The target is cgR_1859, a UPF0102 family protein from Corynebacterium glutamicum, and the binder is a 117-residue nanobody.

Target sequence: MKTQKQYLGAFGEDVALQQYLDDQATLLDRNVRYSCGELDLIVRLASGVVVFVEVKTRRGSAFDSAAAVNNQKMLRMRRAAALWLEGKPYTPIRFDVVAIVLDPHTGRPGITVYEDVEHGAR

Starting nanobody: EVQLVESGGGLVQTGGSLRLSCTASGSTSSIFIMGWYRQVPGTQYELVAGITRFGSTDYEDSVKGRFTISRDNAKNTLYLQMNSLKPEDTGMYYCAGVSVRGTGQSWGQGTQVTVSS

Predicted starting complex, target first:
Amino acid sequence: MKTQKQYLGAFGEDVALQQYLDDQATLLDRNVRYSCGELDLIVRLASGVVVFVEVKTRRGSAFDSAAAVNNQKMLRMRRAAALWLEGKPYTPIRFDVVAIVLDPHTGRPGITVYEDVEHGAR
Amino acid sequence: EVQLVESGGGLVQTGGSLRLSCTASGSTSSIFIMGWYRQVPGTQYELVAGITRFGSTDYEDSVKGRFTISRDNAKNTLYLQMNSLKPEDTGMYYCAGVSVRGTGQSWGQGTQVTVSS
């Protein structure tokens, strides 16, 4: 079954990825799926910090509350991140949420990055 | 500076097909999203289809399944294959390119598509 959400999701992930690449990050992995959770993007910043990114995409006006990450989603992201990190050298990590809002007429992306949401997410 | 040149418009009967092309030249490395826009006389223009440099696509609901956007990054060329055309698809079609961070948007001159009953 195809939905507007499925098509928009892939488009939004590309936009979010380019945002990090423009800031000199490198892509480590994407669309990582485990039984316990999933990760949309994994990037390494120029600083060396590894960032696990949740991307939320919608068409329409901005929606600040839609960018919130609830405790269940955060737990699933932490579990998936732990699995992805197994066997790798220690590295500082961070969890980000990127909200992509596409203008309904022009399709122009509005991008909001919520950095380090583990400490502010609930 | 980016220049965009559209081609492929014309007159076609309902149910017919057209293929639009748009060639980008100049400082094209900053363009991440390319798209086709249309304007029906007396209205605002709207996105018909967009495609990222990585190939992900976005379509207006009314064209899904009938139109296909594609791009050839090596040739800096954007395509729109339009099938099963309807009179409501009539309009001026524009090619545009957008960067992720920039506020600017580059536009072509437009190509007319007319679908007769």

The site combines a helical face of the target, running through F11, D14, V15, Q18 and D22, with R59 and the stretch from H105 to P109. Numbering is sequential along each chain, without an antibody scheme. All structures and binding effects here are computed, not measured. Each mutant is compared with the template, the best design so far, and mutations are always in the nanobody.

## Mutant 1: V100L

With V100L in CDR3, the nanobody is predicted to bind far better. Valine rests against the target's polar Q18 and Q19. The longer leucine keeps Q18 and reaches V15 and I111, probably burying more hydrophobic surface. This becomes the template.

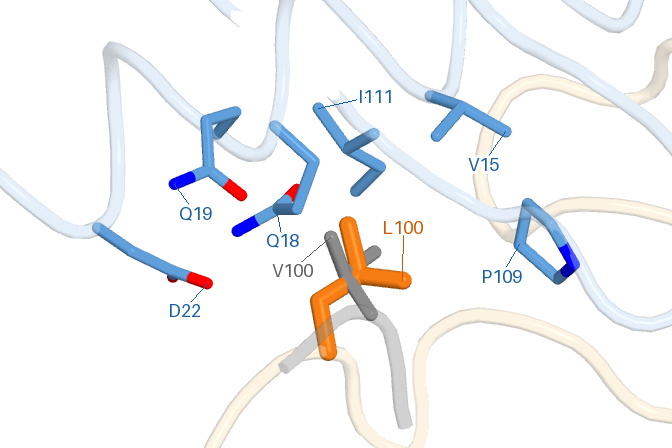
V100L near the target's V15, Q18 and I111, with the old side chain gray, the new one orange and target residues blue. The close-ups each come from a single predicted structure, whose polar contacts are dashed; the text goes by what most predictions agree on, which may be fewer bonds.

## Mutant 2: L100V+R101N

L100V+R101N is predicted to bind worse. Valine falls short of the target's I111, while asparagine gives up arginine's packing on D22 and salt bridge to D23, only grazing P109 and I111. The reversal at 100 could by itself explain the decline.

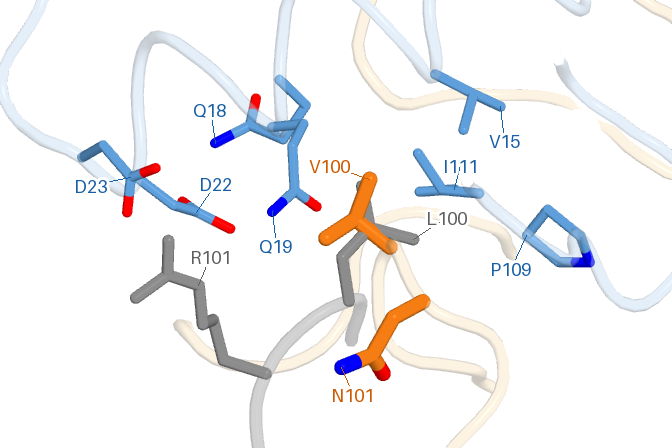
L100V+R101N amid the target's V15, D22, D23 and I111.

## Mutant 3: F54L+R101Y

Pairing F54L in CDR2 with R101Y also worsens predicted binding. Leucine keeps the target's D14 and L17 but misses L21. Tyrosine hydrogen-bonds to Q19 and D22 but cannot form the D23 salt bridge. The binder's L47 also loses its hold on the target's H105 and T106. Either mutation could be responsible.

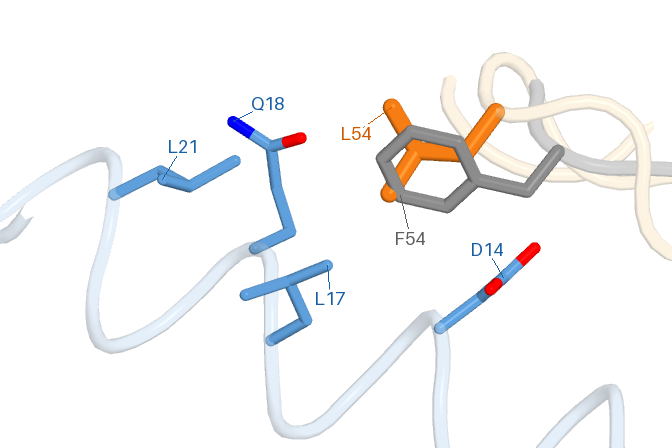
F54L beside the target's D14, L17 and L21.

## Mutant 4: D58I+V98L

The model expects D58I+V98L to bind better. In CDR2, isoleucine gives up a salt bridge to the target's R59 but offers F11 a nonpolar neighbor. In CDR3, leucine reaches R108, where valine had no steady contact. The binder's D61 also gains a hydrogen bond to the target's Q4. Credit cannot be divided, and both mutations enter the template.

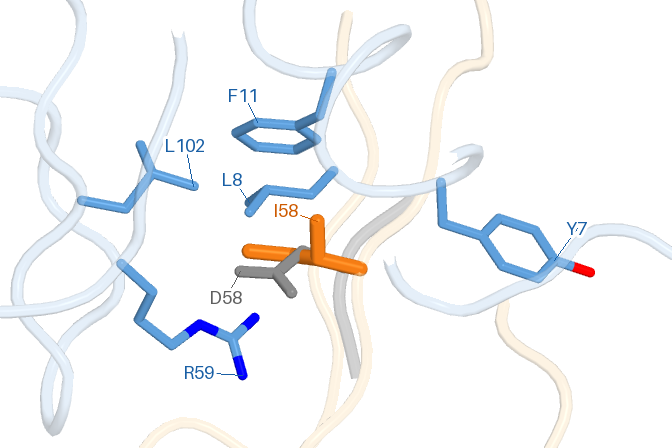
D58I near the target's F11 and R59.

## Mutant 5: T52L

Predicted binding is far worse with T52L in CDR2. Threonine lies against the target's F11 and D14 and hydrogen-bonds to D14, whereas leucine keeps only F11. The binder's F32 and I33 lose some packing too, suggesting that this spot needs both the hydroxyl and the small size.

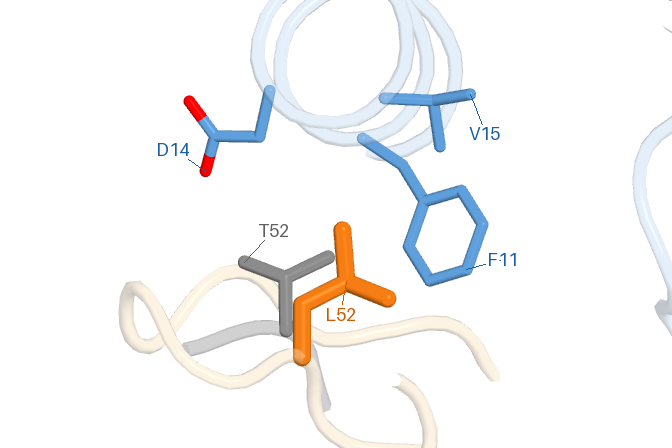
T52L beside the target's F11 and D14.

## Mutant 6: I58F

I58F is likewise predicted to bind far worse. Both side chains touch the target's F11, but the binder's framework residue E46 loses its hydrogen bond and packing with H105. The bulky ring may shift how the nanobody sits.

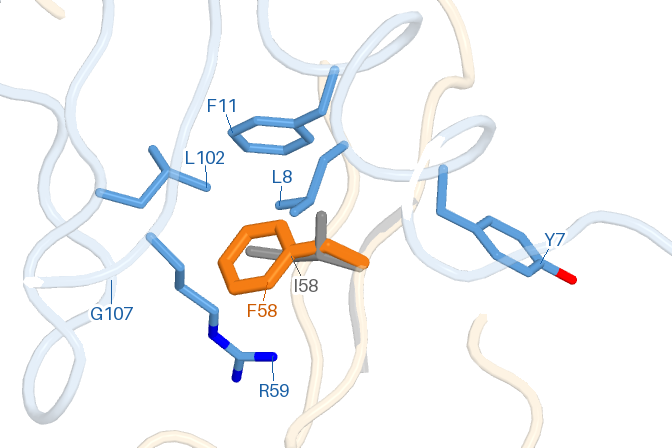
I58F among the target's L8, F11 and R59.

## Mutant 7: F54N

For F54N, the prediction is far worse binding. Phenylalanine covers the target's D14, L17 and L21, a largely nonpolar patch that probably suits a polar amide poorly. The mutant cannot be placed reliably on the target, so its contacts are unknown.

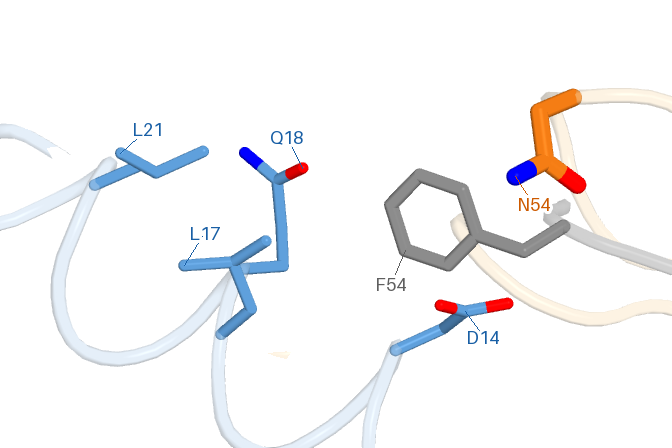
F54N with the target's D14, L17 and L21.

## Mutant 8: I58T

Making I58T leaves the nanobody predicted to bind far worse. Threonine still meets the target's F11 and adds a hydrogen bond to R59, but the binder's E46 loses H105 and its D61 loses Q4. A new hydrogen bond apparently cannot make up for these losses and a smaller nonpolar surface.

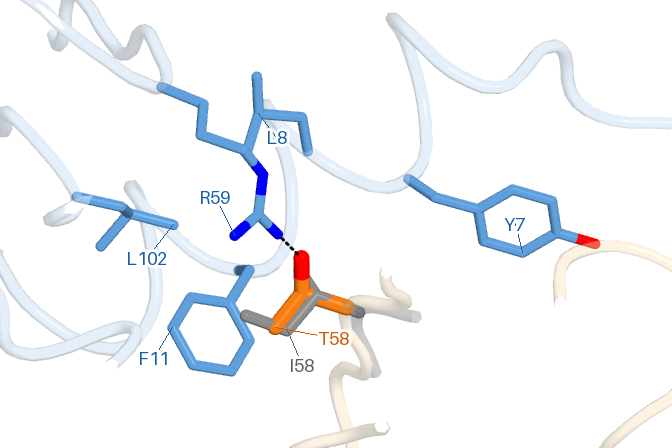
I58T near the target's F11 and R59.

## Mutant 9: R101K

R101K leaves predicted binding about the same. In this template arginine simply leans on the target's D22. Lysine does too, adding a hydrogen bond to its backbone and a salt bridge to D23. These bring no clear gain, perhaps because water competes for them. The template keeps arginine.

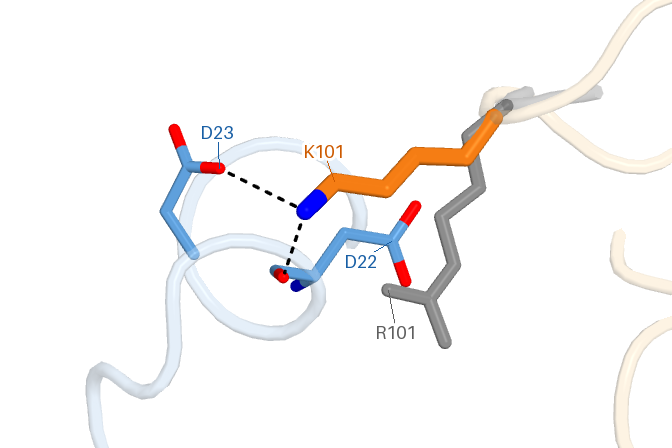
R101K facing the target's D22 and D23.

## Mutant 10: F54G

F54G is predicted to bind worse. Without a side chain, the position loses the target's L17 and L21 and only brushes D14. The penalty is smaller than with asparagine, so leaving this patch bare may cost less than offering it a polar group.

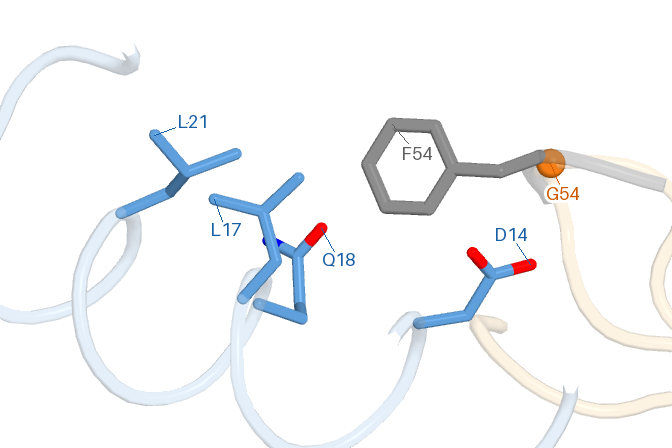
F54G beside the target's D14, L17 and L21.

## Mutant 11: L98F+L100K

Together, L98F+L100K are predicted to bind far worse. Phenylalanine hardly reaches the target's R108, and lysine abandons V15 and I111, lying along Q18 and D22 instead. Losing that hydrophobic contact is a plausible cause, though neither mutation is tested alone.

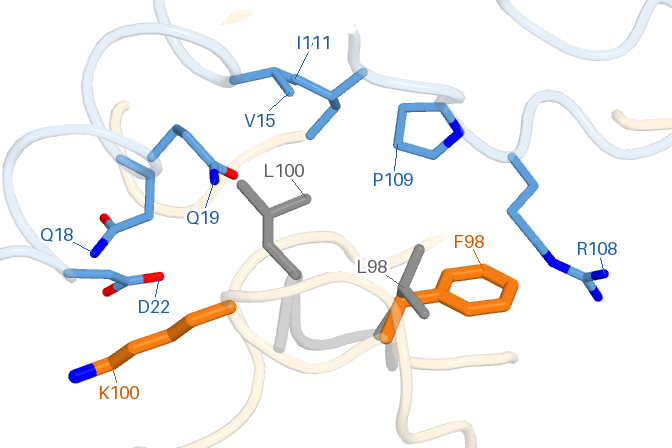
L98F+L100K with the target's V15, D22, R108 and I111.

## Mutant 12: G50P+F54I

Little changes in predicted binding with G50P+F54I, both in CDR2. Proline presses on the target's F11, which glycine only skims, while isoleucine keeps D14 and L17 but loses L21. The binder's Y59 gains contacts with Q4 and Y7 as its E46 and L47 let go of H105. Gains and losses may cancel, and neither mutation is kept.

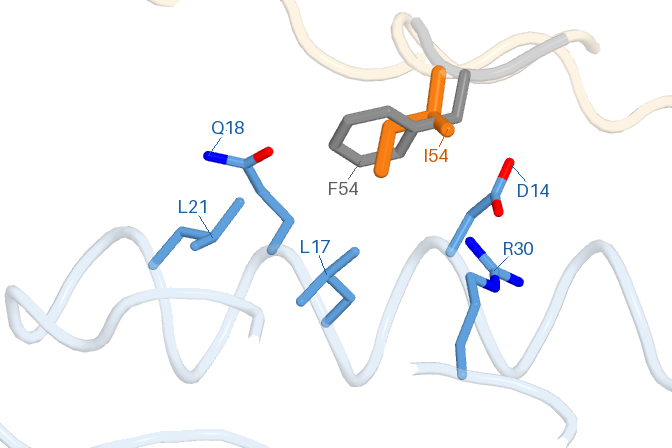
F54I near the target's D14, L17 and L21.

## Mutant 13: F54G+L100M

The combination F54G+L100M is expected to bind worse. Glycine again uncovers the target's L17 and L21, and methionine keeps V15 and Q18 but exchanges I111 for Q19. F54G alone gives a similar decline, so methionine's own effect is unclear.

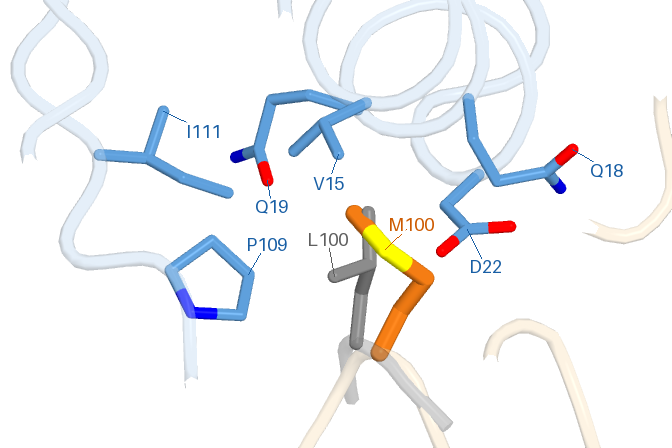
L100M among the target's V15, Q18, Q19 and I111.

## Mutant 14: F54W

With F54W, predicted binding holds roughly steady. Tryptophan covers the target's D14, L17 and L21 and adds Q18, while the backbone of the binder's S56 loses a hydrogen bond to D14. There seems to be room for a larger ring but no reward, and phenylalanine stays.

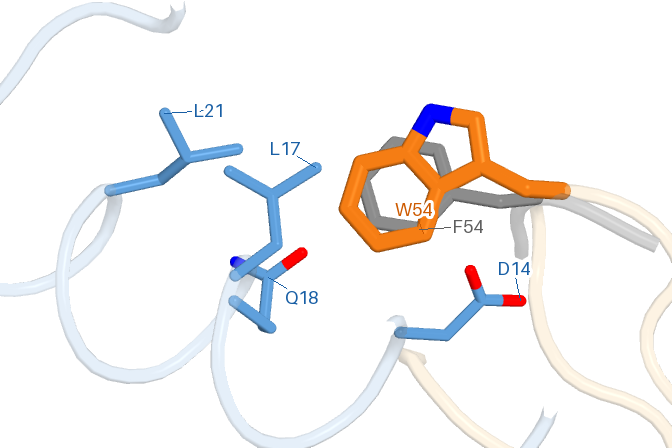
F54W beside the target's D14, L17, Q18 and L21.

## Mutant 15: Q105L

Q105L in CDR3 makes no clear difference to predicted binding. Glutamine in this template and its leucine replacement both merely graze the target's R108, so the chemistry here probably matters little. The template is unchanged.

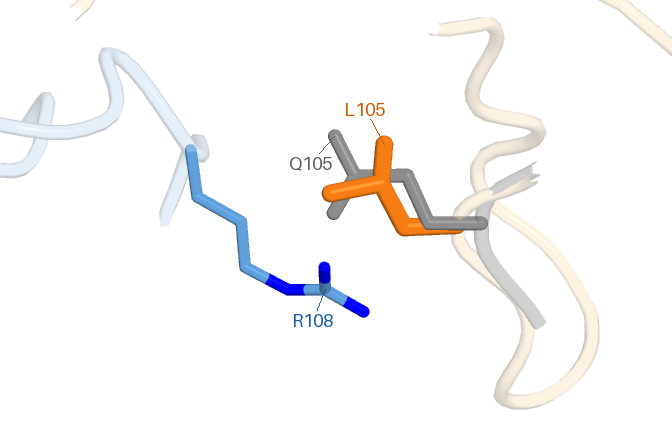
Q105L near the target's R108.

## Mutant 16: I58L

I58L is predicted to bind about as well as the template. Leucine keeps the target's F11 and also touches R59. Set against phenylalanine and threonine, this suggests a preference for a medium-sized aliphatic side chain, whichever way it branches. Isoleucine stays.

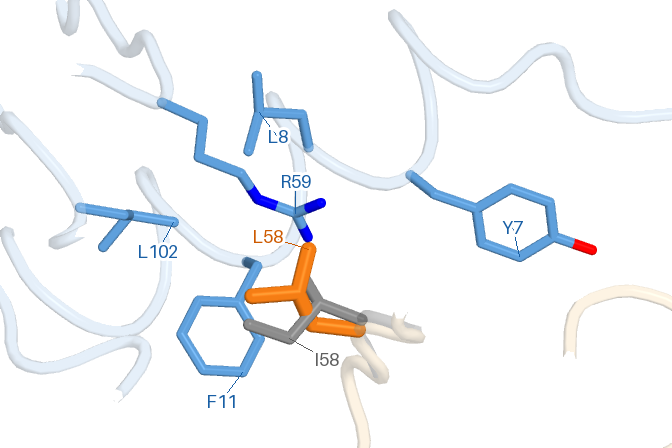
I58L with the target's F11 and R59.

## Mutant 17: I58D+R101D

Introducing I58D+R101D worsens predicted binding. Aspartate at 58 restores the salt bridge to the target's R59, but the binder's D61 loses Q4. Aspartate at 101 finds no lasting partner and may be repelled by the target's D22 and D23. Their separate costs are unknown.

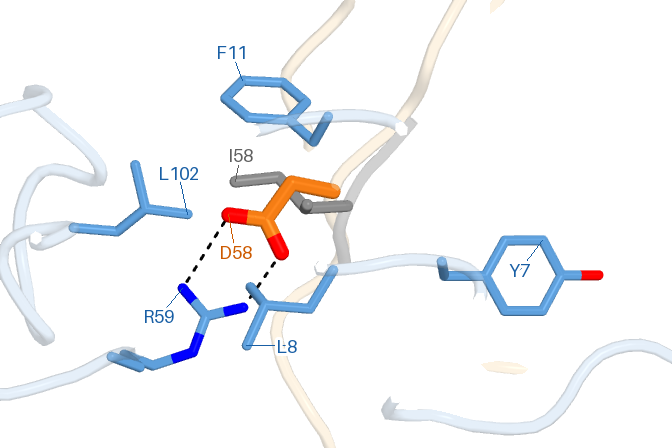
I58D near the target's F11 and R59.

## Mutant 18: T57A

T57A in CDR2 is predicted to bind better. Threonine and alanine both make only glancing contact with the target's Y7 and F11, so direct contacts do not explain the gain. The binder's Y59 now packs against Y7, hinting that the smaller residue lets this segment settle closer. The mutation joins the template.

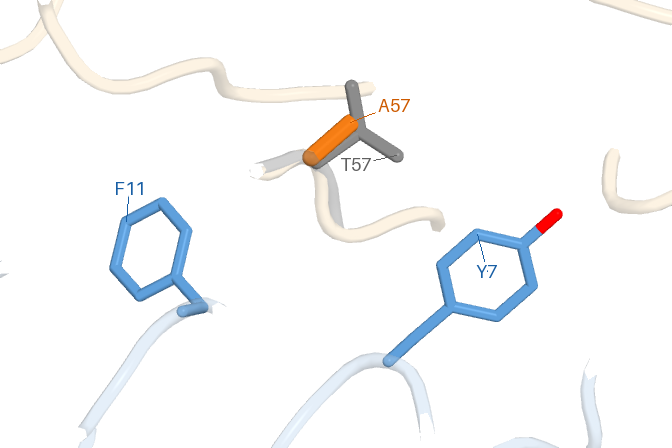
T57A beside the target's Y7 and F11.

## Mutant 19: F54L

On its own, F54L leaves predicted binding essentially unchanged, and it is not kept. Leucine holds the target's D14 and L17 without L21. The binder's S56 gains packing on D14, while its R53 loses Q18 and its L100 loses I111. This tolerance points toward R101Y as the problem in mutant 3, although the template has changed since.

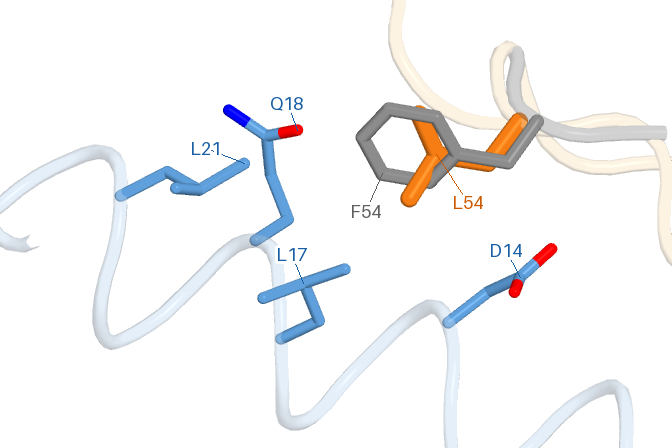
F54L with the target's D14, L17 and L21.

## The resulting design

The best design is mutant 18, carrying T57A+D58I+V98L+V100L. It is predicted to bind far better than the starting nanobody, with a confidently modelled interface.

Its sequence: EVQLVESGGGLVQTGGSLRLSCTASGSTSSIFIMGWYRQVPGTQYELVAGITRFGSAIYEDSVKGRFTISRDNAKNTLYLQMNSLKPEDTGMYYCAGLSLRGTGQSWGQGTQVTVSS

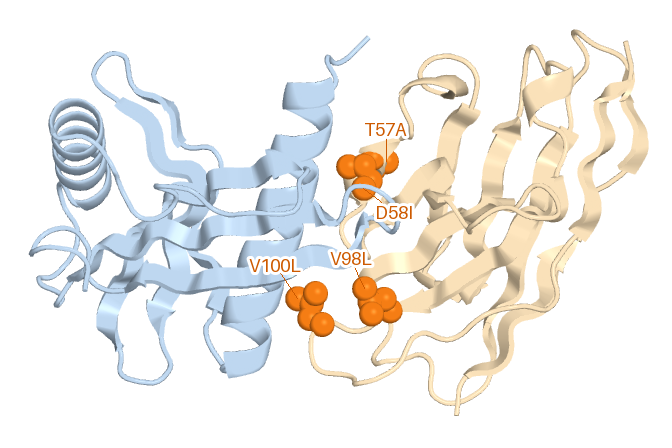
The final complex, with the target pale blue, the nanobody pale orange and side chains that differ from the start as orange spheres.

## What this target wants

The predictions favor hydrophobic side chains of the right size along the target's helix. Binder position 100 does best with leucine, which reaches V15 and I111. Position 58 favors isoleucine or leucine against F11. Position 54 accepts phenylalanine, tryptophan or leucine over L17, with contact to L21 apparently optional. Alanine is preferred to threonine at 57, and leucine at 98 is retained without separate evidence of benefit.

Polar contacts hold the rest of the modelled interface. The binder's T52 and S56 hydrogen-bond to the target's D14, while its framework residues Y37, E46 and L47 grip the loop at H105 and T106, though only T52 among these is mutated. Arginine or lysine at 101 suits the acidic D22 and D23.

The predictions argue against leucine at 52, asparagine or glycine at 54, phenylalanine or threonine at 58, and valine at 100. Lysine at 100 and loss of the positive charge at 101 also look unfavorable, but that evidence comes only from double mutants.